A nanobody against a Bacillota toxin

The surface this nanobody covers on its target, a toxin from Bacillota, includes one face of a helix near the N-terminus and the edge of a strand near the C-terminus. It offers nonpolar side chains to pack against, a few polar ones, and backbone groups free to form hydrogen bonds. All structures and binding outcomes described here are computational estimates, and none has been measured.

Target sequence: MCSDAVLHAIIAEIARAYRTAYGTALRHIYLYGSYARGDFETDSDIDLVAIVEGERGELQRKLKDIWNISAELELEYDVIISPTVIPAAEFAAYDGALPYYANIAKEGVEISA

Starting binder: QVQLVESGGGLVQPGGSLRLSCAASGFTFSDYDMGWFRQDPGKEREFVAALSWDGLLIAYADSVKGRFTISRDNAKNTLYLQMNNPKPEDTAVYYCARLKRWVPNPRLNEVDYWGQGTQVTVSS

A model of the two together, with the target as the first chain:
């Protein structure tokens, strides 16, 4: 179970990693899933997504830098962290049509960058 | 004693901007999640925006997303609401609120202290 202070520290570190990897292409960061809804359990993932200008392949390659940081945080705090990325054009095109994108738009808690 | 004092309200034209401030005293401001609510005459107060104690988590009502920005300056014990592109339906008394805990869509029972309110009027 992740305390409030630990959750905020983790989110801040991942947000810094997203900013470093994507720079000015970064549009939004959302917390979603059980931590955003407030119904998380001990084994729940901390689900994060960045909305980024660019092509999916390039964005996915840079995501590995974020995963290196999240893996260290997972070991340090004994939590599960799931950082992802969605191209901004895809998110805008599908946010009402695909349940995954619609759920992020509806229930996502925005993270200050 | 806890005090929340709003300022910056007034008359604004559609498409303009207005910045509300909430000066907090009587508690450790940086320990508390904060929010803005608003109320039309004869209606219940409704959620506008919330911001966590460290400024990291942000939530907005759907009606204001993309137009309003909540922020805080913990060194000055002040919460802000930047209102860009206001619409006539944004006309209301705006209230600063201290939240009991973080939730992304706080209901009125999540508020433990209210400010006195500041009137915002958007001309039609």
């Amino acid at each position: 179970m992740c305390s409030d202070a630990v959750l905020h520290a983790i989110i801040a570190e991942i947000a810094r990693a997203y900013r470093t990897a994507y720079g000015t292409a970064l549009r939004h960061i959302y917390l979603y899933g059980s931590y955003a809804r407030g119904d998380f359990e001990t084994d729940s993932d901390i689900d994060l997504v960045a909305i980024v200008e660019g092509e999916r392949g390039e964005l996915q390659r840079k995501l590995k830098d974020i995963w290196n940081i999240s893996a260290e945080l997972e070991l340090e705090y004994d939590v599960i962290i799931s950082p992802t990325v969605i191209p901004a054009a895809e998110f805008a095109a599908y946010d009402g049509a695909l349940p995954y994108y619609a759920n992020i738009a509806k229930e996502g808690v925005e993270i200050s960058a | 004693q806890v005090q929340l004092v709003e300022s910056g309200g007034g008359l604004v034209q559609p498409g303009g901007s207005l910045r509300l401030s909430c000066a907090a005293s009587g508690f450790t401001f940086s320990d508390y999640d904060m929010g803005w609510f608003r109320q039309d005459p004869g209606k219940e107060r409704e959620f506008v925006a919330a911001l966590s104690w460290d400024g990291l988590l942000i939530a907005y009502a759907d009606s204001v997303k993309g137009r309003f920005t909540i922020s805080r300056d913990n060194a000055k014990n002040t919460l802000y609401l930047q209102m860009n592109n206001p619409k006539p339906e944004d006309t209301a008394v705006y209230y600063c609120a201290r939240l009991k805990r973080w939730v992304p869509n706080p209901r009125l029972n999540e508020v433990d202290y209210w400010g006195q309110g500041t009137q915002v009027t958007v001309s039609s």

Numbering is sequential along each chain, with no antibody scheme applied. At the start, the binder's CDR2 lies across the helix and strand, while CDR3 touches target Val109. Each variant is made from the working design, the best so far.

Variant 1. The edit is valine 103 to threonine in the binder's CDR3, where the valine has no lasting contact with the target. In this model, the edit appears to leave binding about the same, and it is not kept. The threonine finds no steady partner either, which probably explains why its hydroxyl makes little difference.

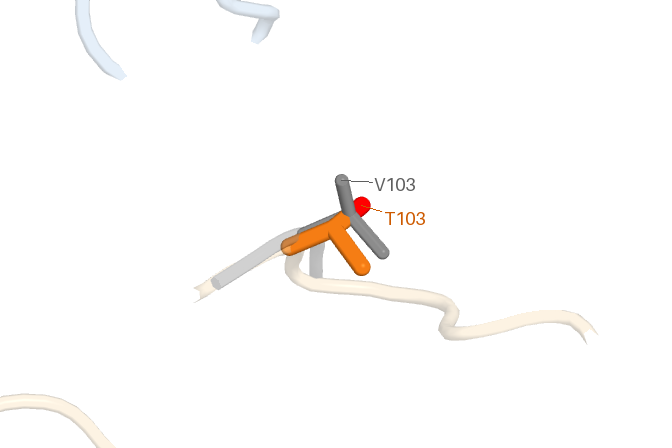
Valine 103 to threonine, with the old side chain gray and the new one orange; target residues, blue in these close-ups, are too distant to appear. The close-ups each come from a single predicted structure, whose polar contacts are dashed; the text counts only contacts that most of the models share.

Variant 2. The edit is isoleucine 58 to valine in CDR2. The isoleucine forms a backbone-to-backbone hydrogen bond with target Glu110 and rests against Glu110 and Ser112. Of the two, the working design is the better predicted binder. The variant cannot be placed reliably on the target; the shorter side chain may give the backbone pairing too little support.

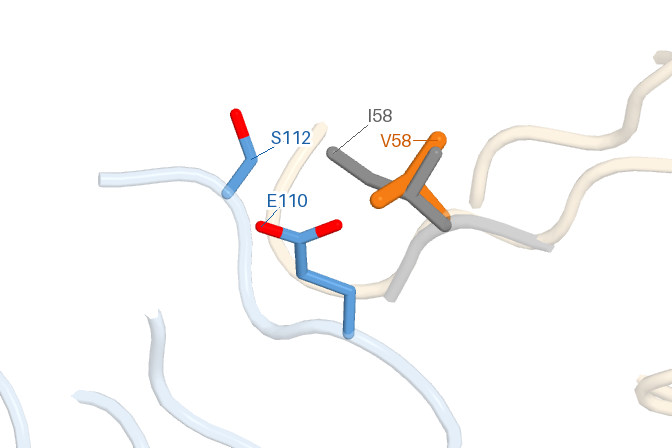
Isoleucine 58 to valine, beside target Glu110 and Ser112.

Variant 3. Tryptophan 53 to aspartate is combined with arginine 107 to proline. Binder Trp53 hydrogen-bonds to target Asp4 and leans on His8, while binder Arg107, in CDR3, has no steady contact. Predicted binding falls sharply, and no dependable arrangement emerges. An aspartate could repel Asp4 and a proline could distort CDR3, but their effects cannot be separated.

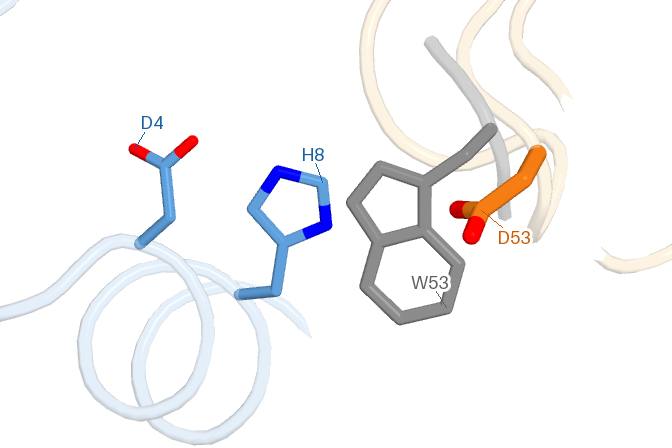
Tryptophan 53 to aspartate, beside target Asp4 and His8.

Variant 4. The edit is leucine 56 to histidine. This CDR2 leucine bridges helix and strand, touching target His8, Ile11, Ala12 and Ile111, and its backbone hydrogen-bonds to that of Ser112. As modelled, the edit leaves the nanobody far worse at binding, with its placement uncertain. A flat, polar ring probably suits this largely nonpolar patch poorly.

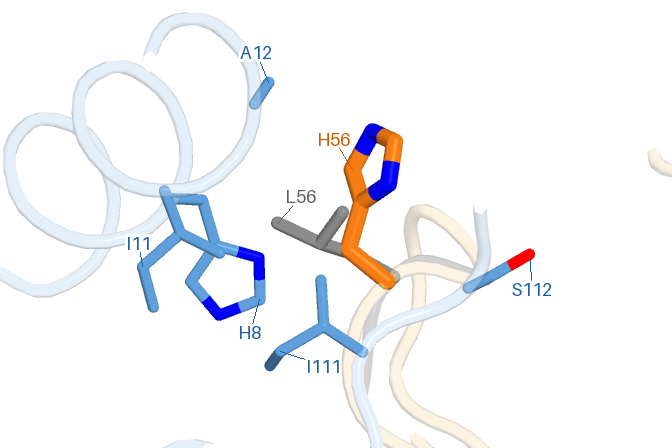
Leucine 56 to histidine, overlaid on the working design's pose, with target His8, Ile11, Ala12, Ile111 and Ser112.

Variant 5. The edit is tryptophan 102 to isoleucine in CDR3, where the indole lies against target Val109. Neither design is clearly the better predicted binder, so the working design stands. The isoleucine only grazes target Ala36 and Val109, but binder Pro104 gains packing against Ala36 and Glu107, which may offset the loss.

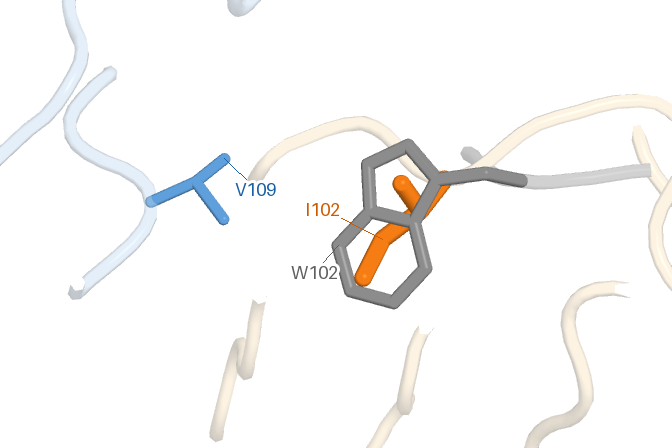
Tryptophan 102 to isoleucine, beside target Val109.

Variant 6. The edit is serine 52 to asparagine, at a CDR2 position that just brushes target His8. Computed binding drops steeply, and the complex has no well-defined geometry. So faint a contact does not explain the result, though a larger side chain might crowd the loop or alter its shape.

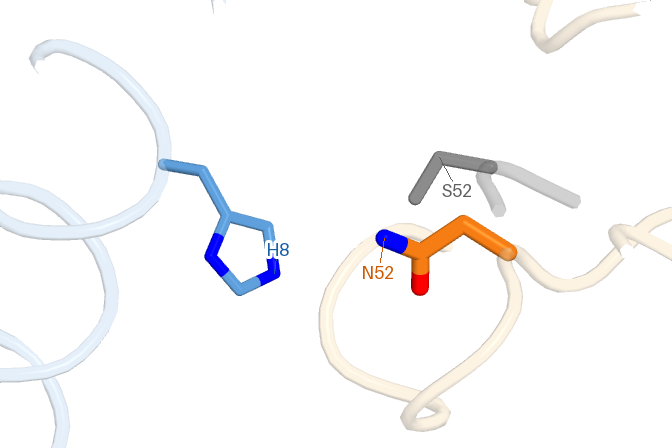
Serine 52 to asparagine, beside target His8.

Variant 7. Tryptophan 102 to phenylalanine comes with valine 103 to threonine. The tryptophan contacts target Val109, and the valine has no steady partner. In this model, the pair appears to improve binding, and both edits enter the working design. Phe102 keeps the Val109 contact, Thr103 remains unengaged, and binder Pro104 now reaches target Ala36. A smaller ring may let the loop settle closer. The threonine was neutral alone, but phenylalanine is not tried without it, so the gain may need both.

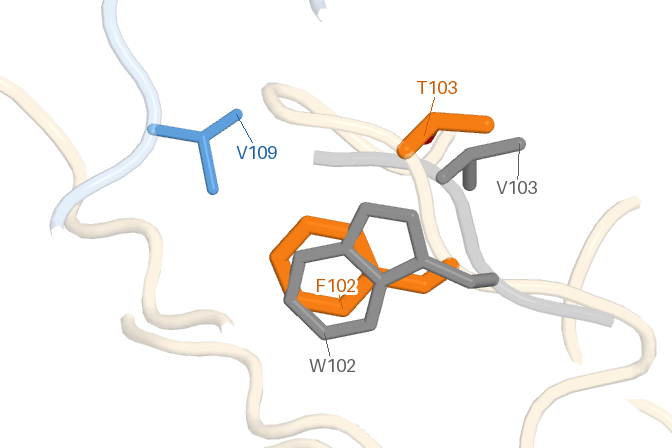
Tryptophan 102 to phenylalanine and valine 103 to threonine, with target Val109.

Variant 8. The edits are aspartate 54 to histidine and proline 104 to tyrosine. Binder Asp54 touches and hydrogen-bonds to target His8, while Pro104 sits against target Ala36 and Val109. The working design is by far the better predicted binder, and the variant has no trustworthy placement. Loss of the partner for His8, the bulk of tyrosine, or both could be responsible.

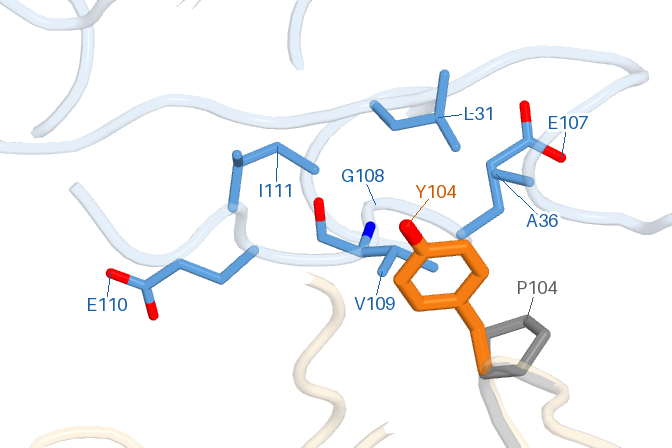
Proline 104 to tyrosine, overlaid on the working design's pose, with target residues including Ala36, Glu107 and Val109.

Variant 9. The edit is isoleucine 58 to leucine. In the working design, the isoleucine pairs with the backbone of target Glu110 and packs only against Ser112. Predicted binding goes up, and the edit is kept. Leucine preserves both interactions and adds packing on Glu110. Elsewhere, binder Leu56 regains target Ala12, while Pro104 loses Ala36. Moving the side chain's branch away from the backbone may improve its fit along the strand.

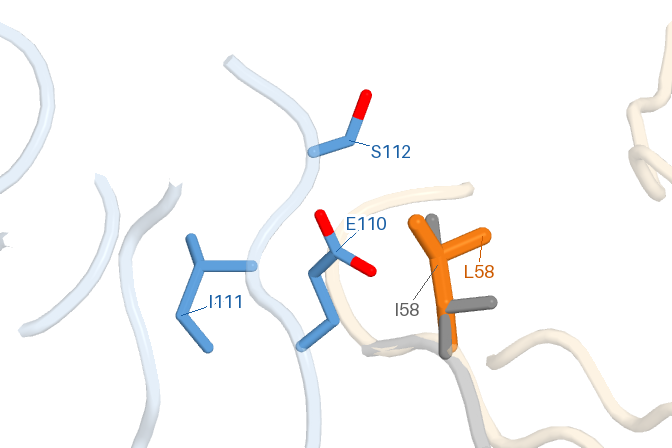
Isoleucine 58 to leucine, beside target Glu110, Ile111 and Ser112.

Variant 10. The edit is leucine 58 to tyrosine, replacing the side chain that now lies over target Glu110 and Ser112. The model suggests that this weakens binding, so leucine stays. Tyrosine retains the backbone pairing and packing and even adds a hydrogen bond to Glu110, so the contacts do not explain the decline. An exposed hydrogen bond competes with water and may be worth little.

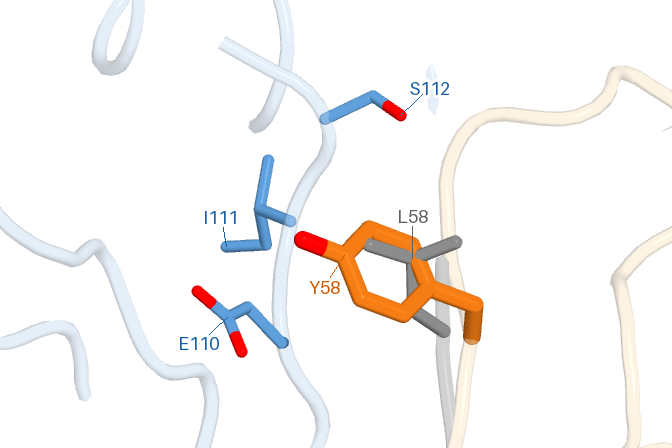
Leucine 58 to tyrosine, beside target Glu110, Ile111 and Ser112.

Variant 11. The edit is proline 104 to asparagine in CDR3, where the proline rests on target Val109. Of the two, the variant is much the better predicted binder, and it becomes the working design. Asn104 forms a backbone-to-backbone hydrogen bond with target Ala36, bonds to the backbone of Glu107, and packs against Ala36, Arg37 and Glu107. Binder Arg101 gains a hydrogen bond to the backbone of target Gly38, and Thr103 meets Arg37, although Leu56 gives up Ala12. Proline has no backbone NH to donate, so supplying one, along with a polar side chain, plausibly anchors CDR3 on this neighbouring patch.

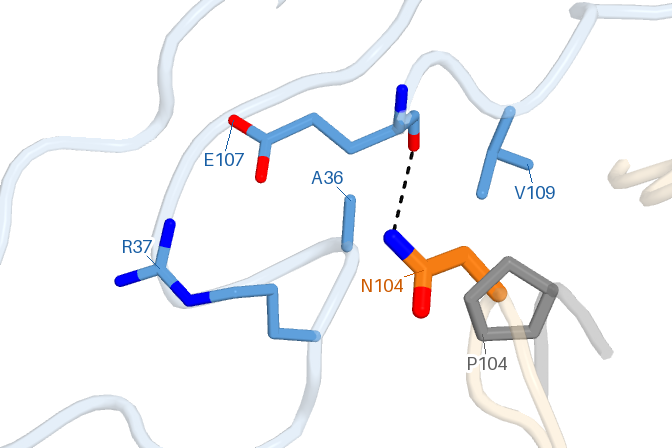
Proline 104 to asparagine, beside target Ala36, Arg37, Glu107 and Val109.

Variant 12. The edit is leucine 57 to asparagine in CDR2. The leucine nestles among target His8, Ile11 and Val109. Expected binding falls a long way, and the binder's position becomes uncertain. Asparagine has a similar branched outline, so the likely problem is a polar amide set against nonpolar surface between helix and strand.

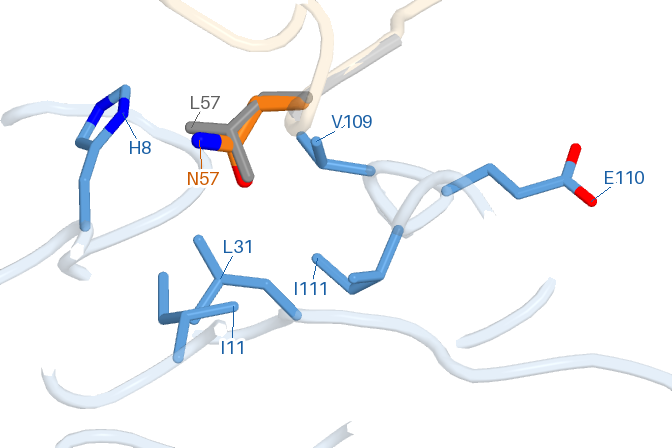
Leucine 57 to asparagine, overlaid on the working design's pose, with target residues including His8, Ile11 and Val109.

Variant 13. Glycine 55 to aspartate accompanies leucine 56 to glutamate. The glycine scarcely reaches target Ser112; the leucine pairs with that residue's backbone and contacts His8, Ile11 and Ile111. In this model, the edits appear to make binding far worse, with no reliable bound arrangement. Charge on the nonpolar patch is a likely cost, consistent with variant 4, but losing glycine may also strain the turn.

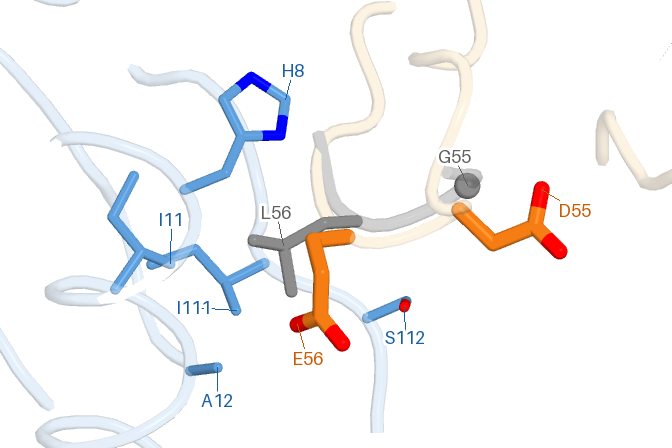
Glycine 55 to aspartate and leucine 56 to glutamate, with target His8, Ile11, Ala12, Ile111 and Ser112.

Variant 14. Leucine 56 to histidine is paired with arginine 101 to leucine. Binder Leu56 spans target His8, Ile11 and Ile111 and bonds to Ser112, while Arg101 bonds to the backbone of target Gly38. The working design is predicted to bind far better, and the variant's contacts cannot be assigned. The histidine alone was very damaging earlier and may suffice here, leaving the effect at 101 unknown.

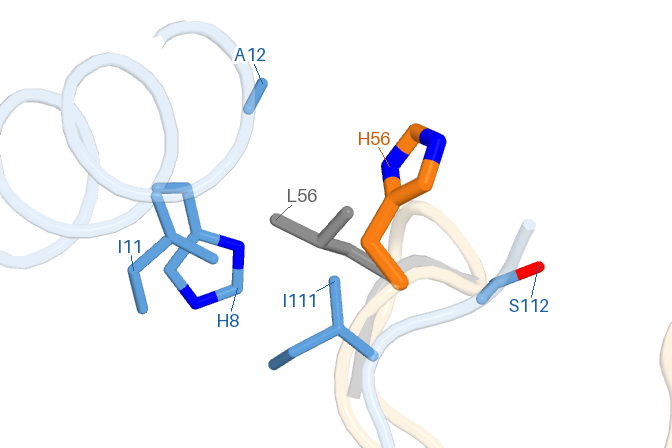
Leucine 56 to histidine, overlaid on the working design's pose, near target His8, Ile11, Ala12, Ile111 and Ser112.

Variant 15. The edit is leucine 58 to phenylalanine, at the position that pairs with target Glu110 and covers Glu110 and Ser112. Modelled binding goes down, and leucine is retained. The phenylalanine keeps those contacts and adds Ile111, while binder Leu56 recovers Ala12 and Asn104 bonds to the backbones of target Lys106 and Gly108. However, the binder loses the hydrogen bonds from framework Lys65 to target Ala105 and from Arg101 to Gly38, along with the packing of Thr103 on Arg37. Taken with tyrosine, this suggests that a ring here is too bulky for the best overall seating.

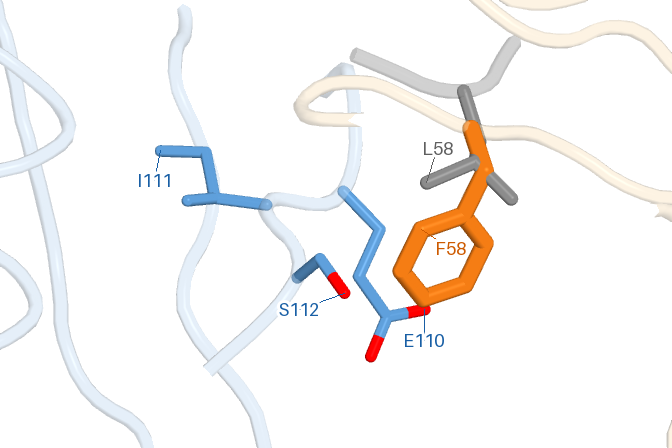
Leucine 58 to phenylalanine, beside target Glu110, Ile111 and Ser112.

Variant 16. The edits are tryptophan 53 to glutamine and leucine 57 to glutamine. The tryptophan engages target Asp4 and His8, and the leucine touches His8, Ile11 and Val109. As computed, the pair leaves the nanobody far worse at binding and without a convincing position. Both edits replace nonpolar surface with an amide, which probably weakens the hold on the helix, but neither is isolated.

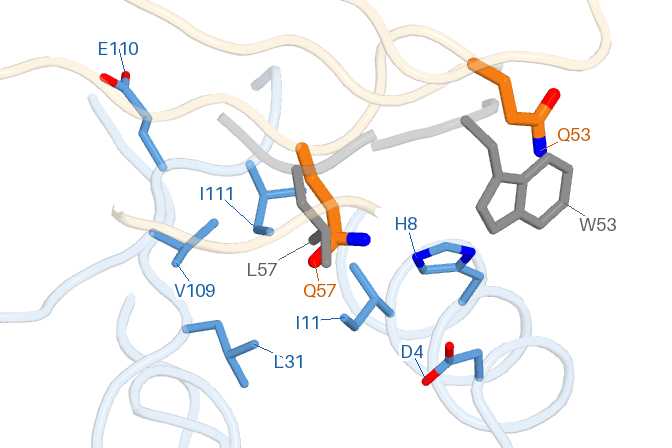
Tryptophan 53 and leucine 57 each to glutamine, with target residues including Asp4, His8, Ile11 and Val109.

Variant 17. The edit is threonine 103 to tryptophan, where the threonine now lies against target Arg37. Of the two, the working design is much the better predicted binder. The tryptophan contacts Arg37 and Gly38, but binder Arg101 loses its hydrogen bond to Gly38 and Asn104 its packing on Arg37. The large ring seems to gain its contacts at its neighbours' expense.

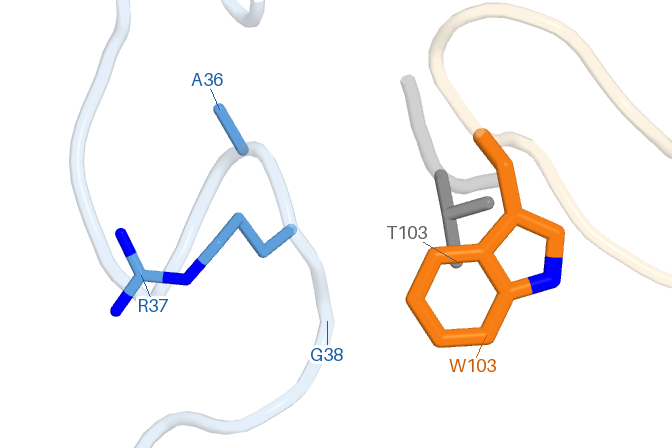
Threonine 103 to tryptophan, beside target Ala36, Arg37 and Gly38.

The best design overall is variant 11, which has a confidently modelled interface and is predicted to bind far better than the start. It carries isoleucine 58 to leucine, tryptophan 102 to phenylalanine, valine 103 to threonine and proline 104 to asparagine.

Final binder: QVQLVESGGGLVQPGGSLRLSCAASGFTFSDYDMGWFRQDPGKEREFVAALSWDGLLLAYADSVKGRFTISRDNAKNTLYLQMNNPKPEDTAVYYCARLKRFTNNPRLNEVDYWGQGTQVTVSS

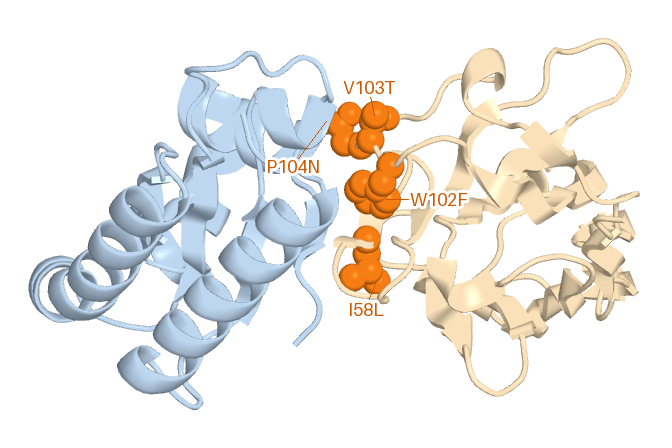
The final complex, with the target pale blue, the binder pale orange and the side chains that differ from the start as orange spheres.

Against this target, the predictions favor a CDR2 that combines nonpolar packing with backbone pairing. Leucines at binder positions 56 and 57 cover target His8, Ile11, Val109 and Ile111, while the backbones of 56 and 58 bond to Ser112 and Glu110. Leucine is the best residue tried at 58, where valine falls short of isoleucine and both aromatic rings fall short of leucine. Binder Trp53 and Asp54 supply hydrogen bonds to target Asp4 and His8 and seem worth keeping, although neither is edited alone.

In CDR3, the predictions favor Phe102 with a compact Thr103 and, above all, Asn104, which bonds to the target backbone at Ala36 and Glu107. Binder Arg101 and framework Lys65 also bond to target backbone. The models argue against polar or charged side chains at 56 and 57, asparagine in place of the small Ser52, and large rings at 58 or 103, where extra local contacts come with weaker predicted binding.